Q: A cysteine on a helix lies at the heart of this site on UPF0102 protein BL0935, from Bifidobacterium longum. How does a 69-residue minibinder cover it?

Target: MGDRNLTPKQFGALGEQYAAAWLEEHGWTTLSRNWHTRYGELDIVMLNPEYTVVFVEVKSRRSMHYGYPQEAITPAKQHNLRKAACDWLLDRRNRVPHSAVRFDVVTIVLRVGRPLVHHIENAF

Starting binder: MKKLKKPEGLSLKEAKKIVKKDSPKAYKELLKQLKKLNFESDSSPTLQVKDGKYVALFEDGKVIYLEIN

Computed backbone of the complex, before any changes:
Amino acid sequence: MGDRNLTPKQFGALGEQYAAAWLEEHGWTTLSRNWHTRYGELDIVMLNPEYTVVFVEVKSRRSMHYGYPQEAITPAKQHNLRKAACDWLLDRRNRVPHSAVRFDVVTIVLRVGRPLVHHIENAF
Amino acid sequence: MKKLKKPEGLSLKEAKKIVKKDSPKAYKELLKQLKKLNFESDSSPTLQVKDGKYVALFEDGKVIYLEIN
């Protein structure tokens, strides 16, 4: 009965777990989760059915609110995520056939009942 | 903590210069792949190197890999 009193960190992790599972139900394969680099952390790295390596940033929320551009990633963070992605791609443990790289944002709204999923492809 | 610098994109000219200095072989391969991709000269790739291999990640999602030596 303590699941309703999640810390912010636990809440974020639940959203990431749900996002990864949701993408897998759509045919994507999880390659890495919470991959740390000197430029920051990559939330989820996936391979989609078109053989694109997709770096997915996950935002967890308790509600949607009109007019907030909460899916946007700042230019500075975009630069760091691109560098982190390059470090991921160069690690020999992460070899996988692919033809392209992409950056997506997934927003998970955790609520009573089914979470809502908002997936922005090519977010930056 | 001393690696840092300003996180700015490289010009393609700067990226070519870096690769040419490190490996003439990788530089020739880079030029070949750039010609095949027919890309714009004002592209700003993200370039990283590790363990004798480069990756150049372009804004449109194209990626080039090069071996050093």

A: Every structure and binding outcome here is a computed prediction, with no laboratory measurement behind it. The binder lays three strands across the site, with its Thr46, Gln48, Val55 and Leu57 around target Cys86. Binder Gly61 makes a backbone hydrogen bond with target Val101, binder Lys50 forms a salt bridge with target Asp91, and binder Tyr65 meets target His98. Each candidate mutates the baseline, meaning the best binder so far.

Q: What happens with Tyr54 to Leu plus Leu57 to Ile?

A: On the second strand, Tyr54 grazes target Leu90, while Leu57 rests against target Cys86, Val101 and Phe103. The candidate is a far poorer predicted binder, with no reliable placement. That hydrophobic patch may need leucine's shape, but either mutation could be responsible.

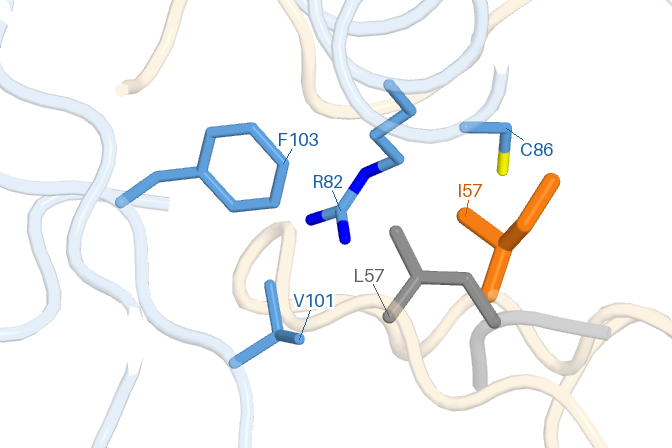
Leu57 to Ile, overlaid on the earlier pose, with the old side chain gray, the new one orange, and target Arg82, Cys86, Val101 and Phe103 blue. Here and below, any dashes link polar atoms that lie close in one sampled model; the text goes by what most predictions agree on, which may be fewer bonds.

Q: And Thr46 to Ser?

A: Thr46, on the first strand, packs against target Arg82, Lys83 and Cys86. Serine makes a much poorer predicted binder that cannot be placed confidently. It keeps the hydroxyl but lacks the methyl group, which probably supplies packing and favors the strand shape.

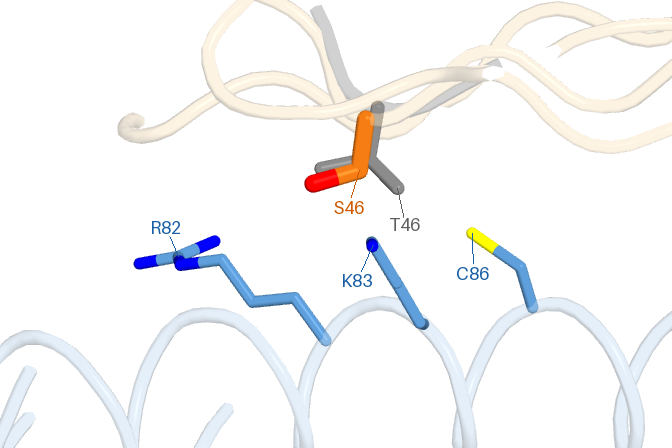
Thr46 to Ser beside target Arg82, Lys83 and Cys86.

Q: What about Lys6 to Glu?

A: This loop lysine has no lasting target contact. The candidate is about as good a predicted binder as the baseline, and is not kept. Glutamate finds no steady partner either, which may be why reversing the charge matters little.

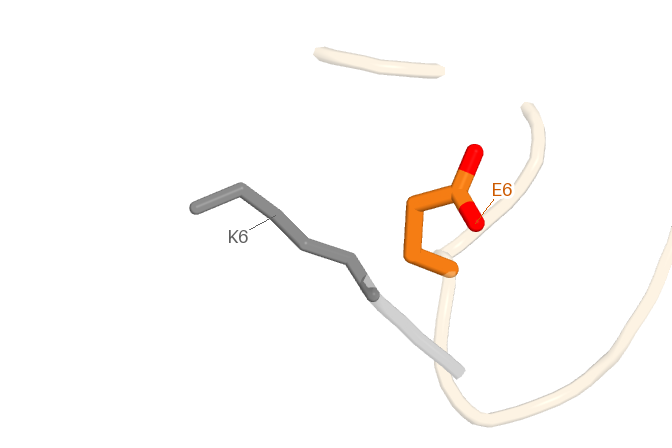
Lys6 to Glu, with the old binder overlaid on the new pose and no target residue near enough to draw.

Q: How does Phe58 to Tyr fare?

A: Phe58, on the second strand, only brushes target Arg82. The result is a far poorer predicted binder, lacking a dependable pose. So light a contact does not explain the cost of an added hydroxyl.

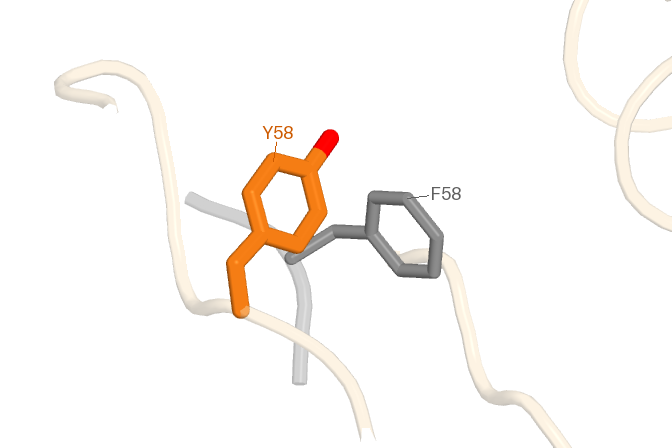
Phe58 to Tyr, overlaid on the earlier pose, with no target residue in drawing range.

Q: And Phe39 to Ile?

A: Phe39 sits in a loop without steady target contact. Isoleucine gives a better predicted binder and enters the baseline. It makes no steady contact either, so the interface offers no explanation.

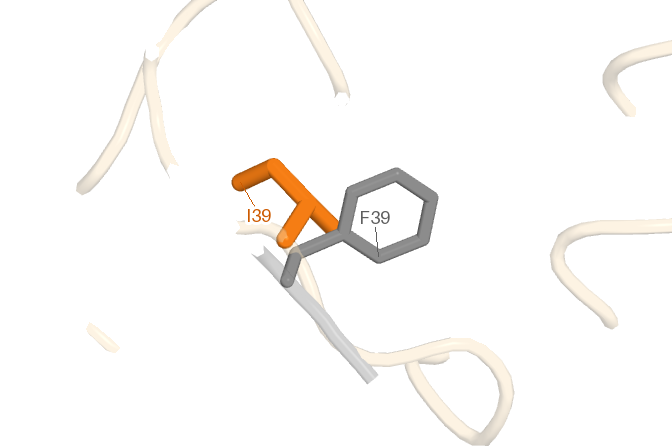
Phe39 to Ile, with no target residue close enough to show.

Q: What of Lys6 to His with Tyr54 to Thr?

A: In this baseline, Lys6 lies near the similarly charged target Arg82, and Tyr54 grazes target Leu90. This is a much poorer predicted binder. His6 has no steady contact and Thr54 still grazes Leu90, but the pose shifts and binder Lys50 loses target Leu90 and Asp91. Both candidates lacking Tyr54 suffer, suggesting that its ring supports the sheet, though neither isolates it.

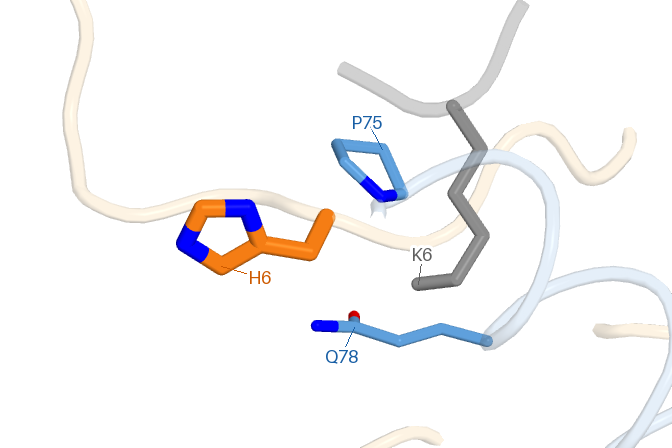
Lys6 to His near target Pro75 and Gln78, with the old binder overlaid on the new pose.

Q: And Lys6 to Glu with Val49 to Leu?

A: Lys6 is near target Arg82, and Val49, on the first strand, lightly touches target Arg38 and Leu90. The pair yields a better predicted binder, so both join Ile39 in the baseline. Glu6 brushes target Lys83, and Leu49 brushes Leu90. Relief of charge repulsion may help, but Glu6 alone makes no clear difference in the starting design, so credit is uncertain.

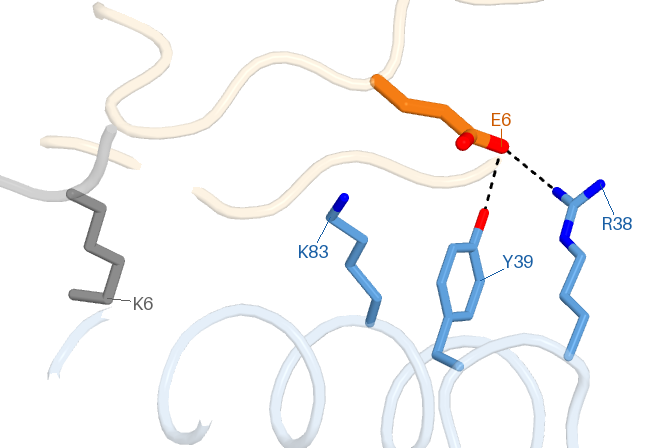
Lys6 to Glu near target Arg38, Tyr39 and Lys83, with the old binder overlaid on the new pose.

Q: What does Thr46 to Gln do?

A: Thr46 still lies against target Arg82, Lys83 and Cys86. Glutamine makes a far poorer predicted binder. It holds no steady contact, and the binder shifts: its Gln48 trades target Cys86 for Leu90, its Tyr65 and Glu67 gain target Leu89 and Arg95 respectively, and its Lys50 loses its partners. The longer side chain probably cannot fit against the helix.

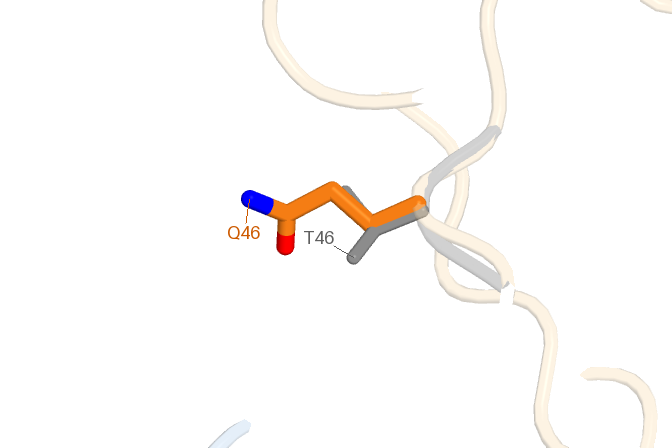
Thr46 to Gln, with the old binder overlaid on the new pose and no target residue within drawing range.

Q: And Tyr65 to Ser?

A: Tyr65, on the third strand, both packs against and hydrogen-bonds to target His98. A much poorer predicted binder results. Ser65 has no steady contact and the binder's Lys50 salt bridge disappears, although binder Val55 gains target Leu89 and binder Leu57 gains target Arg82. Serine is presumably too short to reach the histidine.

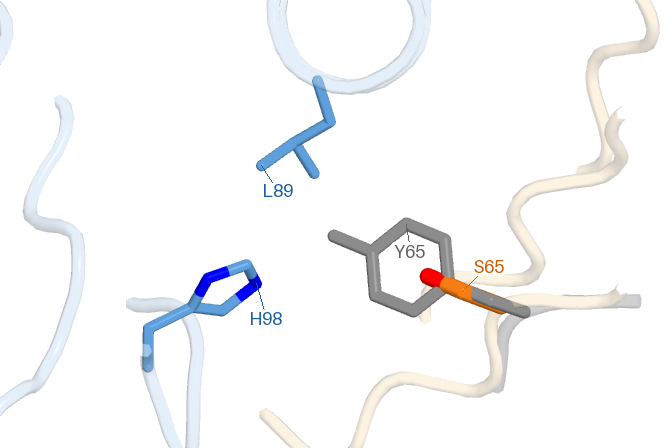
Tyr65 to Ser with target Leu89 and His98.

Q: How about Leu49 to Thr plus Val55 to Ile?

A: Leu49 skims target Leu90, while Val55, on the second strand, nestles against target Cys86 and Leu90. The candidate is a far poorer predicted binder. The pose moves, and neither new residue keeps a steady contact. Isoleucine may overfill valine's space, though the polar threonine could also contribute.

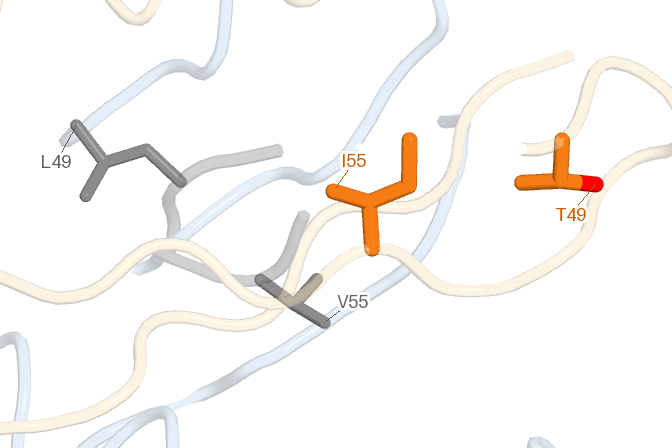
Val55 to Ile and Leu49 to Thr, with the old binder overlaid on the new pose and no target residue near enough to show.

Q: What does Thr46 to Ser do in the present baseline?

A: Threonine's partners remain target Arg82, Lys83 and Cys86. Serine again gives a poorer predicted binder, though by less than before. It only grazes Arg82 and Cys86, consistent with the methyl group providing useful packing.

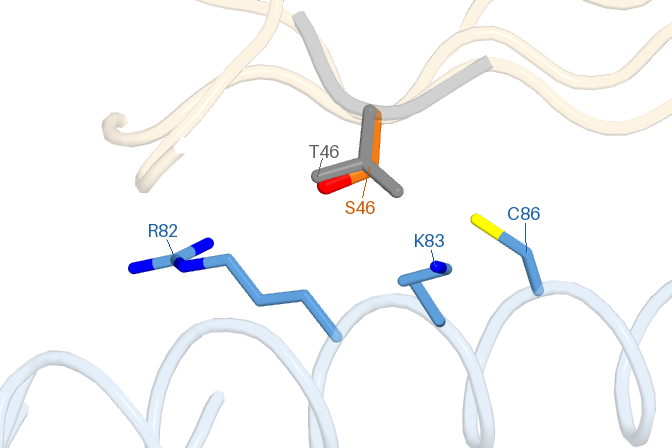
Thr46 to Ser facing target Arg82, Lys83 and Cys86.

Q: And Gln48 to Ile with Glu59 to Gln?

A: Gln48, on the first strand, leans on target Cys86, and the loop residue Glu59 just reaches target Arg82. Together the mutations make a far poorer predicted binder with no reliable pose. A branched side chain might crowd the helix, or losing the negative charge might weaken attraction to Arg82.

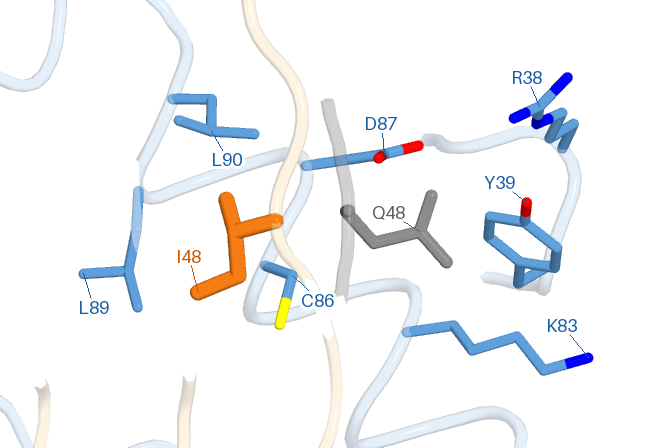
Gln48 to Ile, overlaid on the earlier pose, amid target residues including Tyr39, Cys86, Asp87 and Leu90.

Q: What about Glu8 to Leu and Tyr65 to Arg?

A: Glu8, in a loop, rests on target His79, and Tyr65 holds target His98. This too is a much poorer predicted binder. Leu8 packs against target Arg82, while Arg65 hydrogen-bonds to the backbone of target Leu89 and approaches target Arg95. Binder Val55 gains Leu89, but binder Lys50 loses its salt bridge. Exchanging the histidine contact for a repelling charge is a plausible cause.

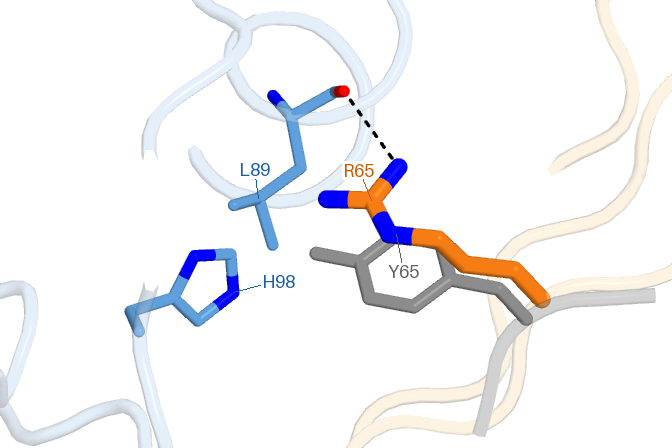
Tyr65 to Arg beside target Leu89 and His98.

Q: And Val55 to Glu plus Glu59 to Trp?

A: Val55 sits against target Cys86 and Leu90, and Glu59 brushes target Arg82. The outcome is a far poorer predicted binder, with no trustworthy placement. Burying a charge against that nonpolar surface is probably costly, and the bulky tryptophan may add to the harm.

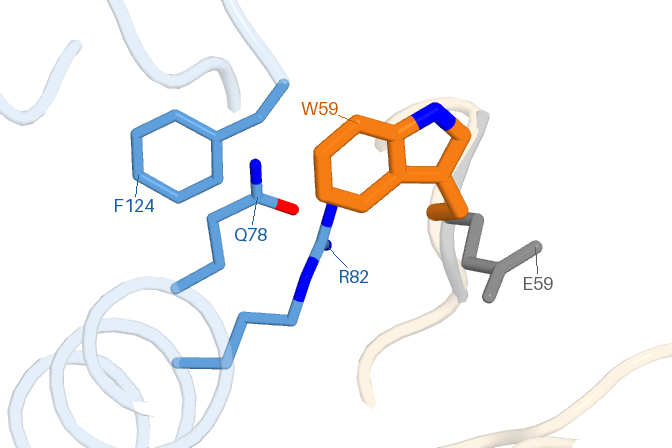
Glu59 to Trp, overlaid on the earlier pose, with target Gln78, Arg82 and Phe124.

Q: What follows from Glu6 to Lys with Tyr65 to Gly?

A: Glu6 lightly touches target Lys83, and Tyr65 engages target His98. The candidate is a much poorer predicted binder whose pose is uncertain. Glycine removes the ring and tends to destabilize strands, while lysine returns a positive charge to a positive neighborhood. Both could matter.

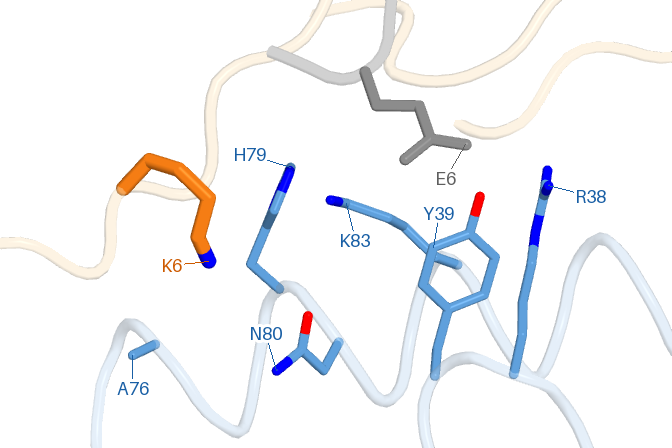
Glu6 to Lys, overlaid on the earlier pose, near target residues including Arg38, Tyr39, His79 and Lys83.

Q: And Val55 to Leu with Glu59 to Val?

A: Val55 contacts target Cys86 and Leu90, with Glu59 at the edge of target Arg82. These mutations give a far poorer predicted binder that has no convincing pose. Position 55 may demand valine's size, and position 59 may prefer an acid, but neither is changed alone.

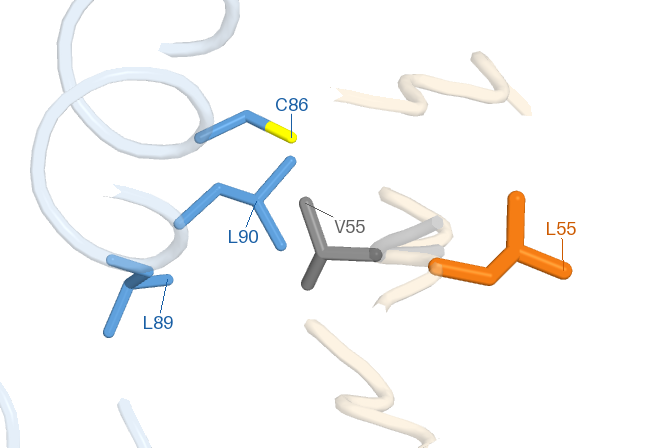
Val55 to Leu with target Cys86, Leu89 and Leu90.

Q: What if Glu40 to Ser accompanies Thr46 to Ser?

A: Glu40 is a loop residue with no steady target contact, whereas Thr46 meets target Arg82, Lys83 and Cys86. This is a poorer predicted binder. Ser40 finds no partner, and Ser46 only skims Arg82 and Cys86. That resembles Thr46 to Ser alone, so the missing methyl group probably accounts for it.

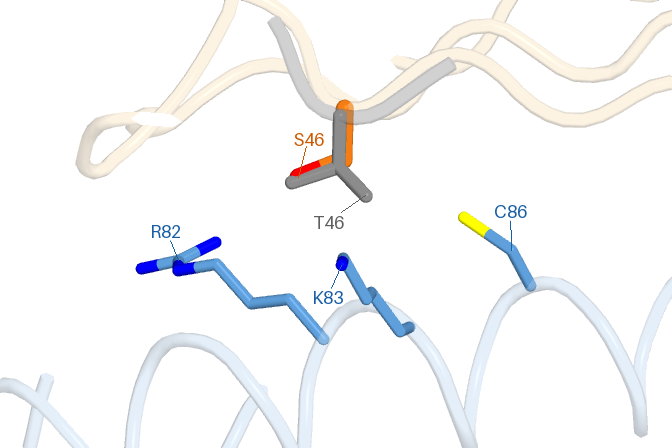
Thr46 to Ser next to target Arg82, Lys83 and Cys86.

Q: How about Gly9 to Lys and Gln48 to Gly?

A: Gly9, in a loop, grazes target His79, and Gln48 packs against target Cys86. The candidate is a better predicted binder and becomes the baseline. Lys9 still just touches His79, and Gly48 only brushes target Cys86 and Leu90. Elsewhere, binder Glu6 gains a salt bridge with target Lys83, which binder Thr46 no longer packs against, and binder Pro7 settles on target Tyr39 and Cys86. Removing the glutamine side chain may make room for that loop, although Lys9 could contribute.

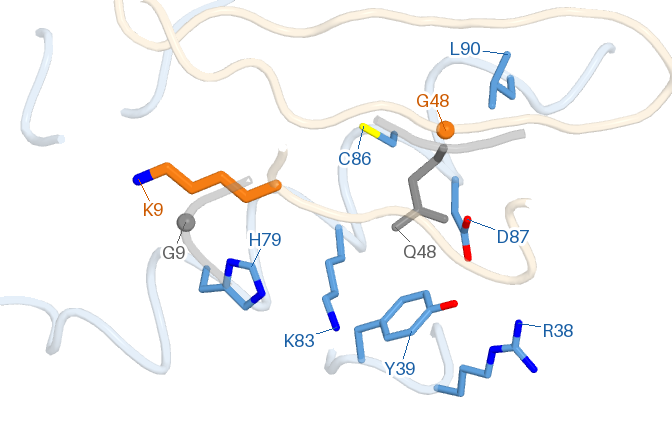
Gln48 to Gly and Gly9 to Lys among target residues including Tyr39, His79, Lys83 and Cys86.

Q: And Gly48 to Met with Tyr65 to Phe?

A: Gly48 scarcely meets target Cys86 and Leu90, while Tyr65 packs against and hydrogen-bonds to target His98. The pair makes a poorer predicted binder. Met48 contacts target Tyr39, Cys86, Asp87 and Leu90, and Phe65 lies against target Leu89 and His98 without the hydrogen bond. Binder Lys50 and Leu57 gain target Asp87 and Arg82 respectively, but binder Glu6 trades target Tyr39 and Lys83 for Arg38, and binder Pro7 leaves Cys86. A displaced loop or the missing hydroxyl may outweigh the added packing.

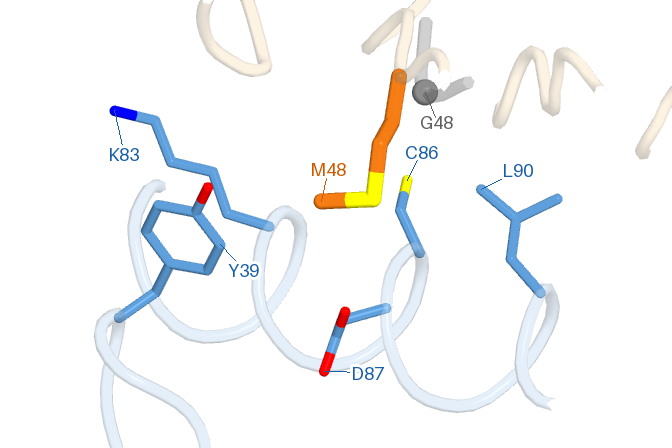
Gly48 to Met with target Tyr39, Lys83, Cys86, Asp87 and Leu90.

Q: Which design comes out best overall?

A: The one carrying Lys6 to Glu, Gly9 to Lys, Phe39 to Ile, Gln48 to Gly and Val49 to Leu. It is a far better predicted binder than the start, with a confidently modelled interface.

Final binder: MKKLKEPEKLSLKEAKKIVKKDSPKAYKELLKQLKKLNIESDSSPTLGLKDGKYVALFEDGKVIYLEIN

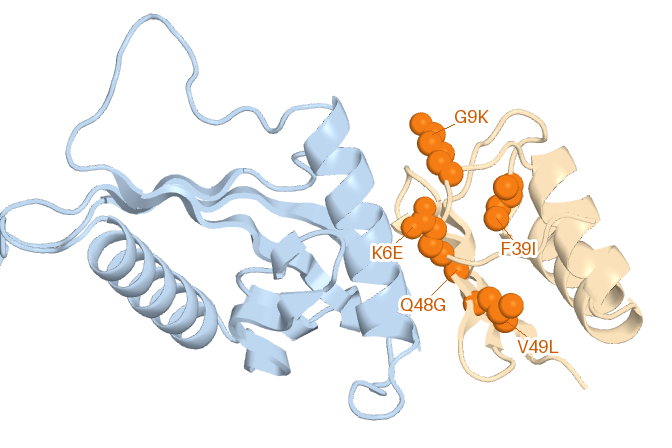
The whole final complex, with the target pale blue, the binder pale orange and side chains that differ from the start as orange spheres.

Q: So what does this target want from a binder?

A: The predictions favor closely fitted side chains around target Cys86: threonine at binder position 46 and, on the less certain evidence of paired mutations, valine at 55 and leucine at 57. Binder Gly61 and Val63 hold target Val101, though neither is varied. At the edges, the predictions favor tyrosine at 65, offering a ring and a hydroxyl to target His98, and lysine at 50, lying over target Leu90 to reach Asp91. Glycine at 48 and an acid at 6 appear to suit a binder loop that brings Pro7 onto the cysteine and Glu6 to target Lys83.

They disfavor shrinking or lengthening binder Thr46 and replacing Tyr65, and probably also enlarging or charging Val55 and refilling position 48. Even binder residues with little target contact, such as Phe58, should not be assumed free to change.